The target is a DUF3630 domain-containing protein from Flavihumibacter, possibly just one domain of it.

Target sequence: MCPVLHTHDGFTEAVIDEDGGLKRFYEVANLLAEELKIRFINKLDDFDSLIWDFSYKGHPLSLHYNIYTGICLYPKQAQKAIAKENKAVAEVASFLESKLWVNTARKYIS

The site spans target strand residues H6, H8, E13, D46, S49 and T69, and loop residues E18, D19, F47, D48, I67 and Y68. Every swap is made in a 65-residue minibinder.

Starting binder: NREVRRIIRKLRQKMEEMKQRFRQAMRIMKRQGKSEKKLRKARRGYREAKFRIEMMIEFYEELLQ

Backbone model:
């Protein structure tokens, strides 16, 4: 599933995997931590959602899992997002797309 | 025991809040014409999350006995 970018009220949300579950969320989070050296803070874990915050190039972003909407990425303060924060979302989403697609290709090729 | 009862009350509150979010999500998805496959996935996800909360409540209730 390719990430899809949505812009609402001036902020950009990236839908990383609309059908992703909790295991997929941890895979995405580990990918960000290992490849982009991201450190998650303010981990809010609930039974139907996880919201893990991080900083990317100085911009506060949130990685969000919800059992109904899957995995998405957006600026932590979405209602106050600026263009640079929206660009940061797009960059992280593009990175994830490149890594998630490569892993899928390896599975089907081997 | 007072702390355990506080935890149980908080877990029951979380379960009620989660139920309300589930009902709202189902109404929205049905209005949007989402597929039956998506609706079944949402129901399954809710049941699994609810089961986990119920297990935690049972664990803490055993501590009161």
């Amino acid at each position: 599933m390719c990430p899809v970018l949505h812009t609402h009220d001036g902020f950009t949300e990236a839908v990383i995997d609309e059908d992703g579950g909790l295991k997929r969320f941890y895979e995405v989070a580990n990918l960000l931590a290992e490849e982009l050296k991201i450190r998650f803070i303010n981990k809010l874990d609930d039974f139907d959602s996880l919201i893990w915050d991080f900083s990317y190039k100085g911009h506060p972003l949130s990685l969000h899992y919800n059992i109904y909407t899957g995995i998405c990425l957006y600026p932590k303060q979405a209602q106050k997002a600026i263009a640079k924060e929206n660009k940061a979302v797009a960059e992280v989403a593009s990175f994830l797309e490149s890594k998630l697609w490569v892993n899928t290709a390896r599975k089907y090729i081997s | 025991n007072r702390e355990v009862r506080r935890i149980i009350r908080k877990l029951r509150q979380k379960m009620e809040e989660m139920k309300q979010r589930f009902r709202q999500a189902m109404r929205i998805m049905k209005r949007q014409g989402k597929s039956e496959k998506k609706l079944r996935k949402a129901r399954r996800g809710y049941r699994e999350a609810k089961f986990r909360i119920e297990m935690m409540i049972e664990f803490y209730e055993e501590l009161l006995q």

All structures and outcomes here are computer predictions, not measurements.

## Variant 1: A25L, K38A

The A25L, K38A variant shows reduced predicted binding relative to the start. Neither design docks convincingly, so contacts cannot explain the drop. The start remains the running best.

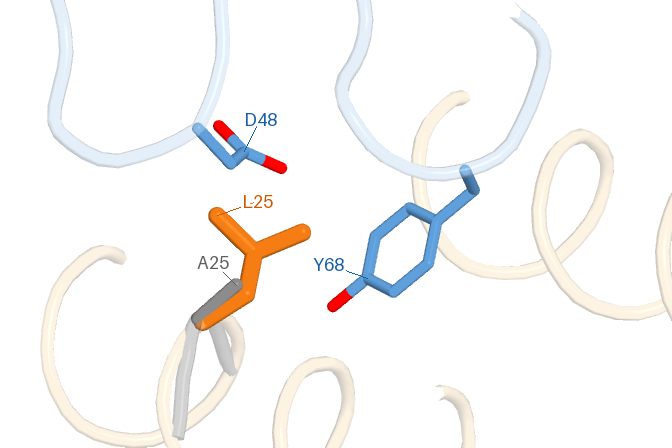
A25L near target D48 and Y68, with the old binder overlaid on the new pose (old side chain gray, new orange, target residues blue). These views use one predicted model apiece and draw its polar contacts as dashes; the text goes by what most predictions agree on, which may be fewer bonds.

## Variant 2: K38R, I53V

With K38R and I53V, predicted binding improves, and a credible pose appears. On binder helix 2, R38 forms salt bridges with target E18 and D19, while V53 rests against target F47. Arginine's broad charged tip plausibly suits two neighbouring carboxylates, though either swap could be responsible. Both carry forward.

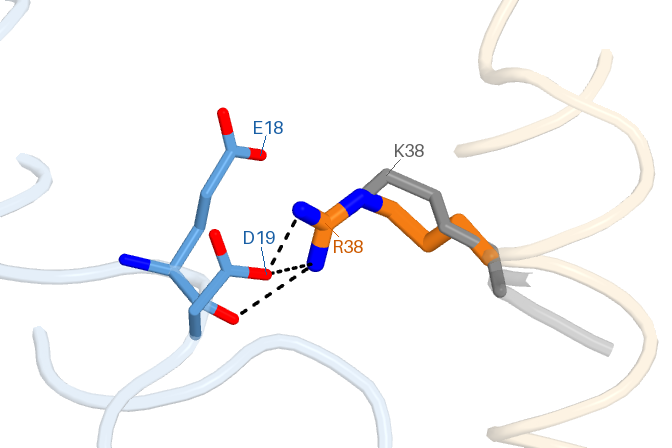
K38R with target E18 and D19.

## Variant 3: G45A

G45A raises predicted affinity and is kept. The helix 2 glycine only grazes target I67, whereas alanine packs against it. The methyl group probably fills a small hydrophobic gap, and may also steady the helix.

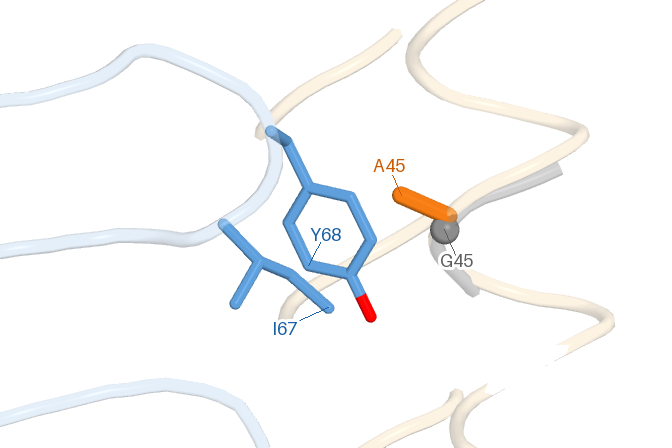
G45A with target I67 and Y68.

## Variant 4: A25G, Y46F

A25G with Y46F appears neutral for predicted binding. Both positions loosen their packing on target Y68, and binder R21 loses its salt bridge to target D46. New contacts may compensate, including binder M18 against target F47 and binder M29 against target Y68. Neither swap is kept.

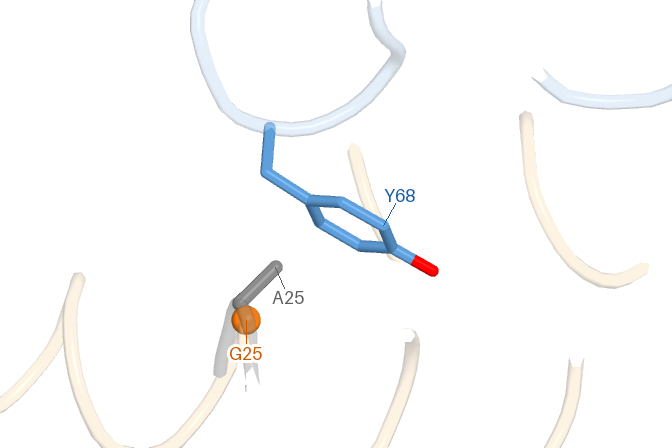
A25G near target Y68, with the old binder overlaid on the new pose.

## Variant 5: M29Y, Q32L

For M29Y with Q32L, the predicted verdict is a gain. On helix 1, Y29 keeps methionine's packing against target T69 and adds a hydrogen bond to target E18. L32 brushes target H6, where glutamine had no lasting contact. The hydrogen bond is a plausible cause, but is not tested alone. Both carry forward.

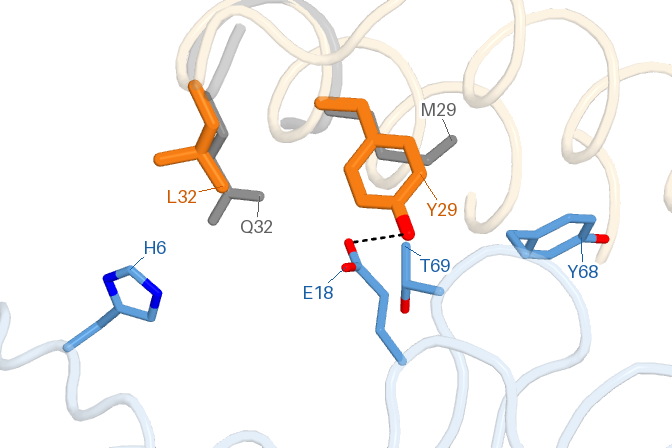
M29Y and Q32L with target H6, E18, Y68 and T69.

## Variant 6: R38I, Y46N

With R38I and Y46N, the binder is predicted to fall far below the running best, and no reliable pose remains. Isoleucine cannot replace arginine's salt bridges to target E18 and D19, and asparagine lacks the ring that lay against target Y68. Either loss could matter.

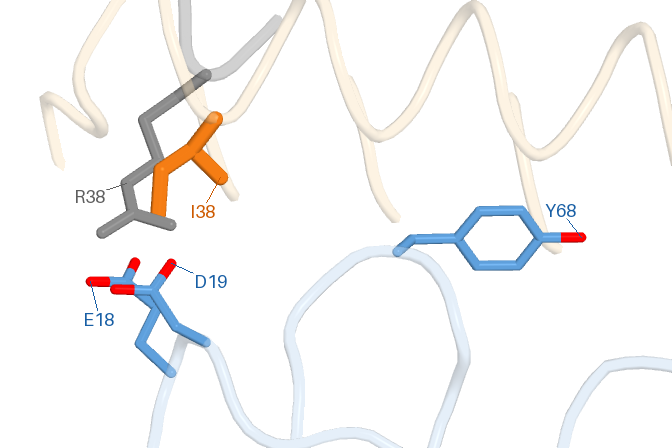
R38I overlaid on the earlier design's pose, near target E18, D19 and Y68.

## Variant 7: Y29L, A45S

The Y29L, A45S variant shows sharply reduced predicted binding and is dropped. L29 still meets target T69 but cannot hydrogen bond to target E18. The salt bridges from binder R38 to target E18 and binder K41 to target D19 also go. S45 packs against target I67 and Y68, so the damage seems to centre on the acidic loop.

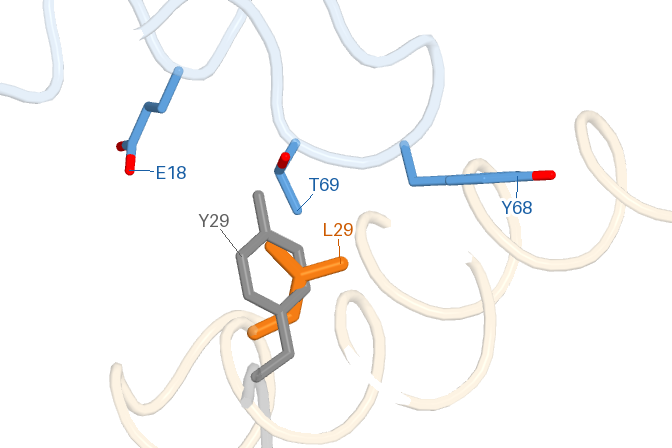
Y29L with target E18, Y68 and T69.

## Variant 8: E16A, A49Q

After E16A and A49Q, predicted binding is about unchanged. Binder position 16 has no persistent target contact either way. On helix 2, A49 only skims target I67, while Q49 packs against target I67 and F47 and hydrogen bonds to the latter's backbone. Those extra contacts bring no net benefit here, and the running best stands.

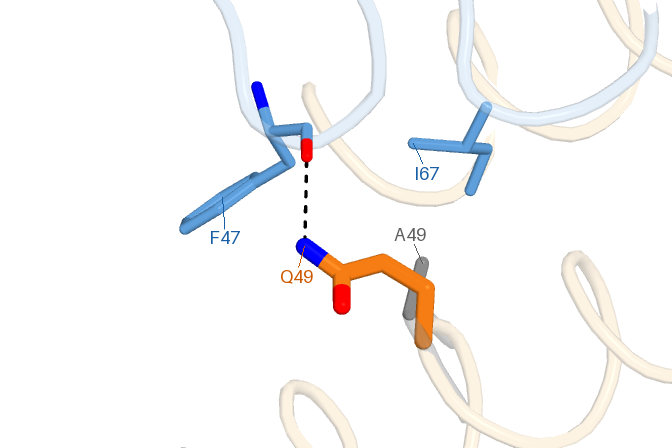
A49Q with target F47 and I67.

## Variant 9: F22L

F22L lowers predicted affinity and is not kept. Both side chains pack from helix 1 onto target Y68, and binder M18 even gains a backbone hydrogen bond to it. The contacts do not explain the loss, though a flat aromatic ring may fit the tyrosine better than branched leucine.

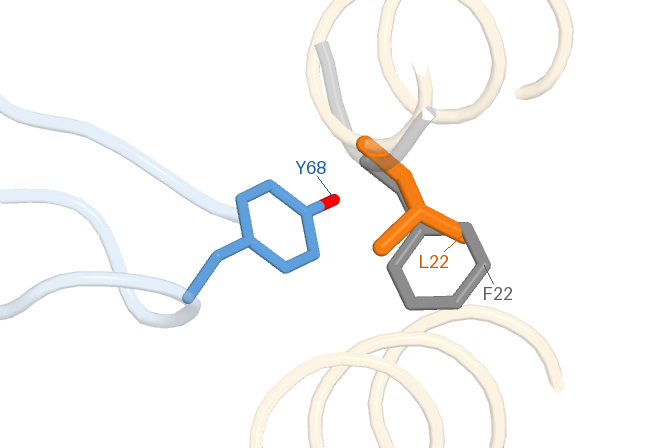
F22L with target Y68.

## Variant 10: R21L, K34Q

R21L with K34Q appears to compromise predicted binding severely, leaving no trustworthy pose. In the running best, R21 on helix 1 pairs with target D46 and D48, and K34 in the binder's loop pairs with target E18. Removing both positive charges probably weakens the hold on two acidic patches at once.

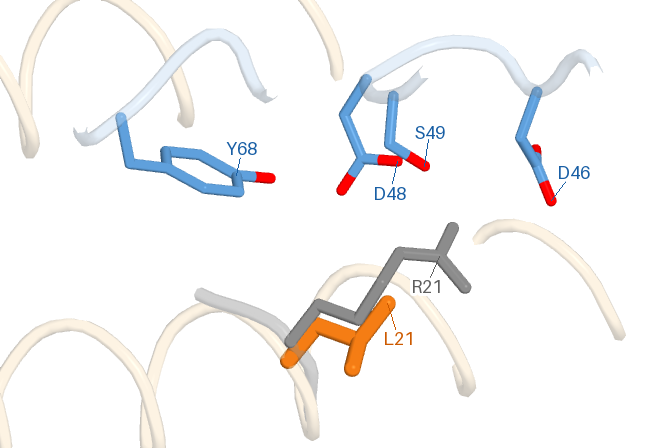
R21L overlaid on the earlier design's pose, near target D46, D48, S49 and Y68.

## Variant 11: L11Y, A42V

For L11Y with A42V, the predicted verdict is a loss. Binder position 11 on helix 1 still packs against target F47, and position 42 on helix 2 against target Y68. Both new residues are larger, so crowding is possible, but the contacts reveal no cause. Neither is kept.

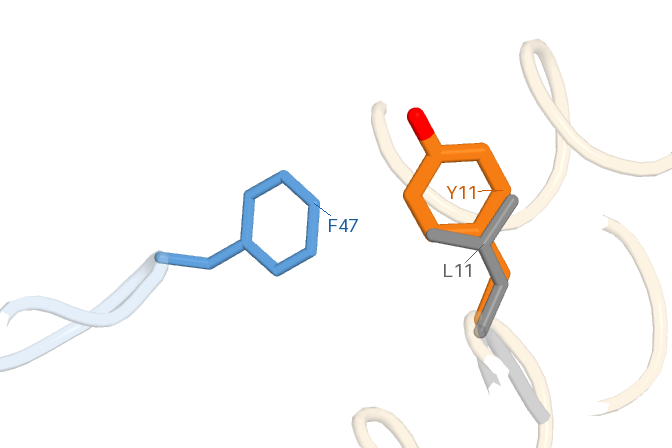
L11Y with target F47.

## Variant 12: F22T, R38K

With F22T and R38K, the binder is predicted to do much worse than the running best, and its placement becomes uncertain. Threonine offers target Y68 far less surface than phenylalanine. Lysine keeps the charge but may span target E18 and D19 less well than arginine. Their separate costs are unknown.

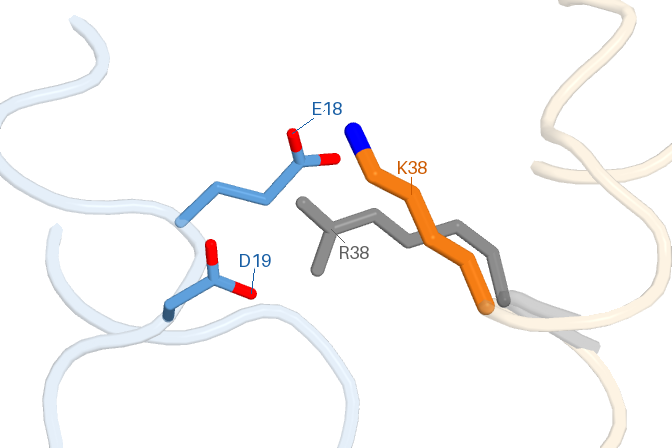
R38K overlaid on the earlier design's pose, near target E18 and D19.

## Variant 13: F22L, Y29L

The F22L, Y29L variant shows greatly reduced predicted binding. The leucines still pack against target Y68 and T69, respectively, but target E18 loses both its hydrogen bond from binder Y29 and its packing with binder R38. F22L alone costs less, which suggests that the tyrosine at 29 matters in its own right.

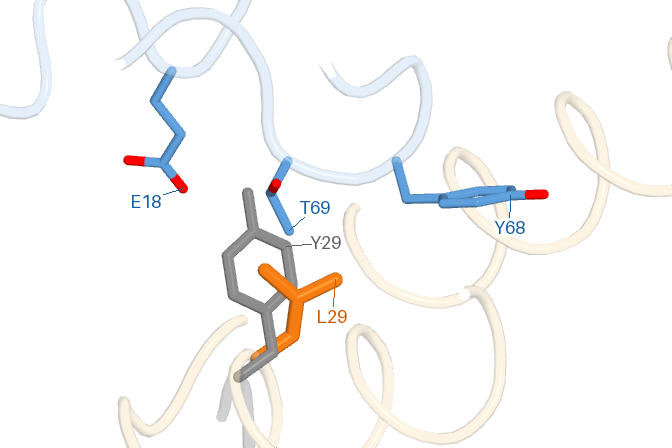
Y29L with target E18, Y68 and T69.

## Variant 14: L11Y, M18K

After L11Y and M18K, predicted binding falls steeply, with no dependable pose. In the running best, binder L11 packs against target F47, and binder M18, also on helix 1, against target D48. A lysine near an aspartate sounds attractive, but this spot may need nonpolar packing instead. L11Y could share the blame.

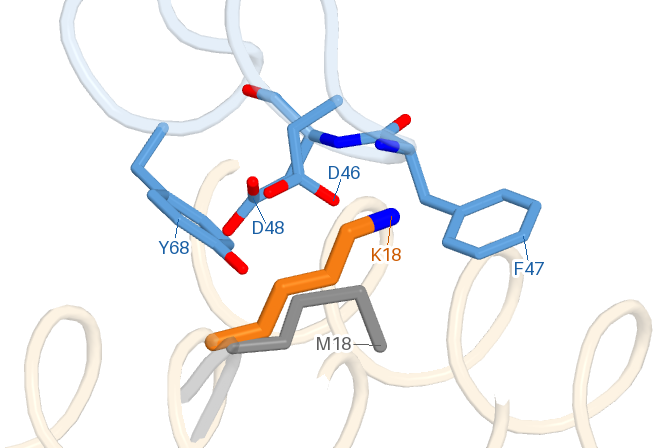
M18K overlaid on the earlier design's pose, near target D46, F47, D48 and Y68.

## Variant 15: M18H, Y29N

M18H with Y29N greatly lowers predicted affinity, and the binder no longer docks convincingly. Histidine is stiffer and more polar than the methionine that lay against target D48. Asparagine is probably too short to copy tyrosine's hydrogen bond to target E18.

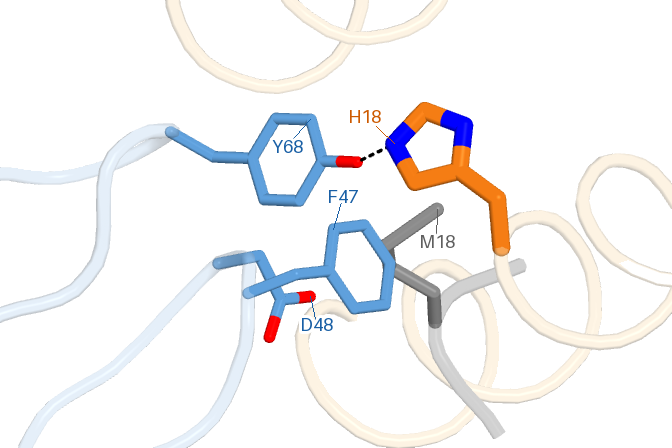
M18H with target F47, D48 and Y68.

## Variant 16: I28K, A49Q

I28K with A49Q appears to boost predicted binding. On helix 1, I28 had no stable target contact, whereas K28 forms a salt bridge with target E13. Q49 again packs against target F47 and I67 and bonds to the F47 backbone. Since A49Q was neutral alongside E16A, the lysine is the likelier contributor, though it is not isolated. Both are kept.

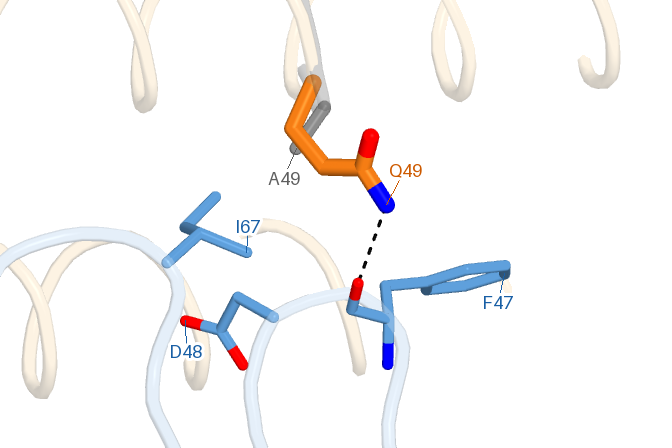
A49Q with target F47, D48 and I67.

## What the target wants

Variant 16 is the best overall, carrying I28K, M29Y, Q32L, K38R, G45A, A49Q and I53V. It has a confidently modelled interface and far better predicted binding than the start.

Final binder: NREVRRIIRKLRQKMEEMKQRFRQAMRKYKRLGKSEKRLRKARRAYREQKFRVEMMIEFYEELLQ

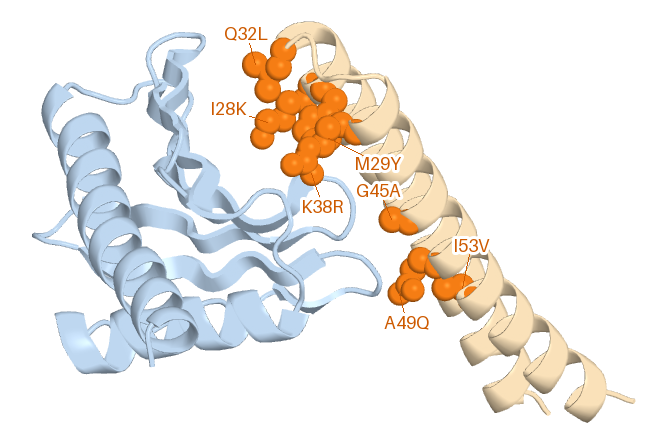
The whole final complex, with the target pale blue, the binder pale orange and side chains that differ from the start as orange spheres.

The predictions favor positive charges facing the target's acidic residues. Binder K14 and R21 cover the target's D46/D48 patch, binder K28 meets target E13, and binder K34, R38 and K41 cover the target's E18/D19 loop. Arginine looks preferable at 38, as does tyrosine at 29, which both packs and hydrogen bonds.

They also favor well-fitted nonpolar packing. Binder F22, A25, A42 and Y46 surround target Y68, binder A45 meets target I67, and binder L11, V53 and M56 lie against target F47. Position 22 appears to prefer an aromatic ring, and position 45 alanine over glycine.

The predictions argue against removing the charges at binder positions 21, 34 and 38, shortening Y29, making binder M18 polar, or enlarging L11 and A42. These warnings come from paired swaps, so they are less certain for any single position.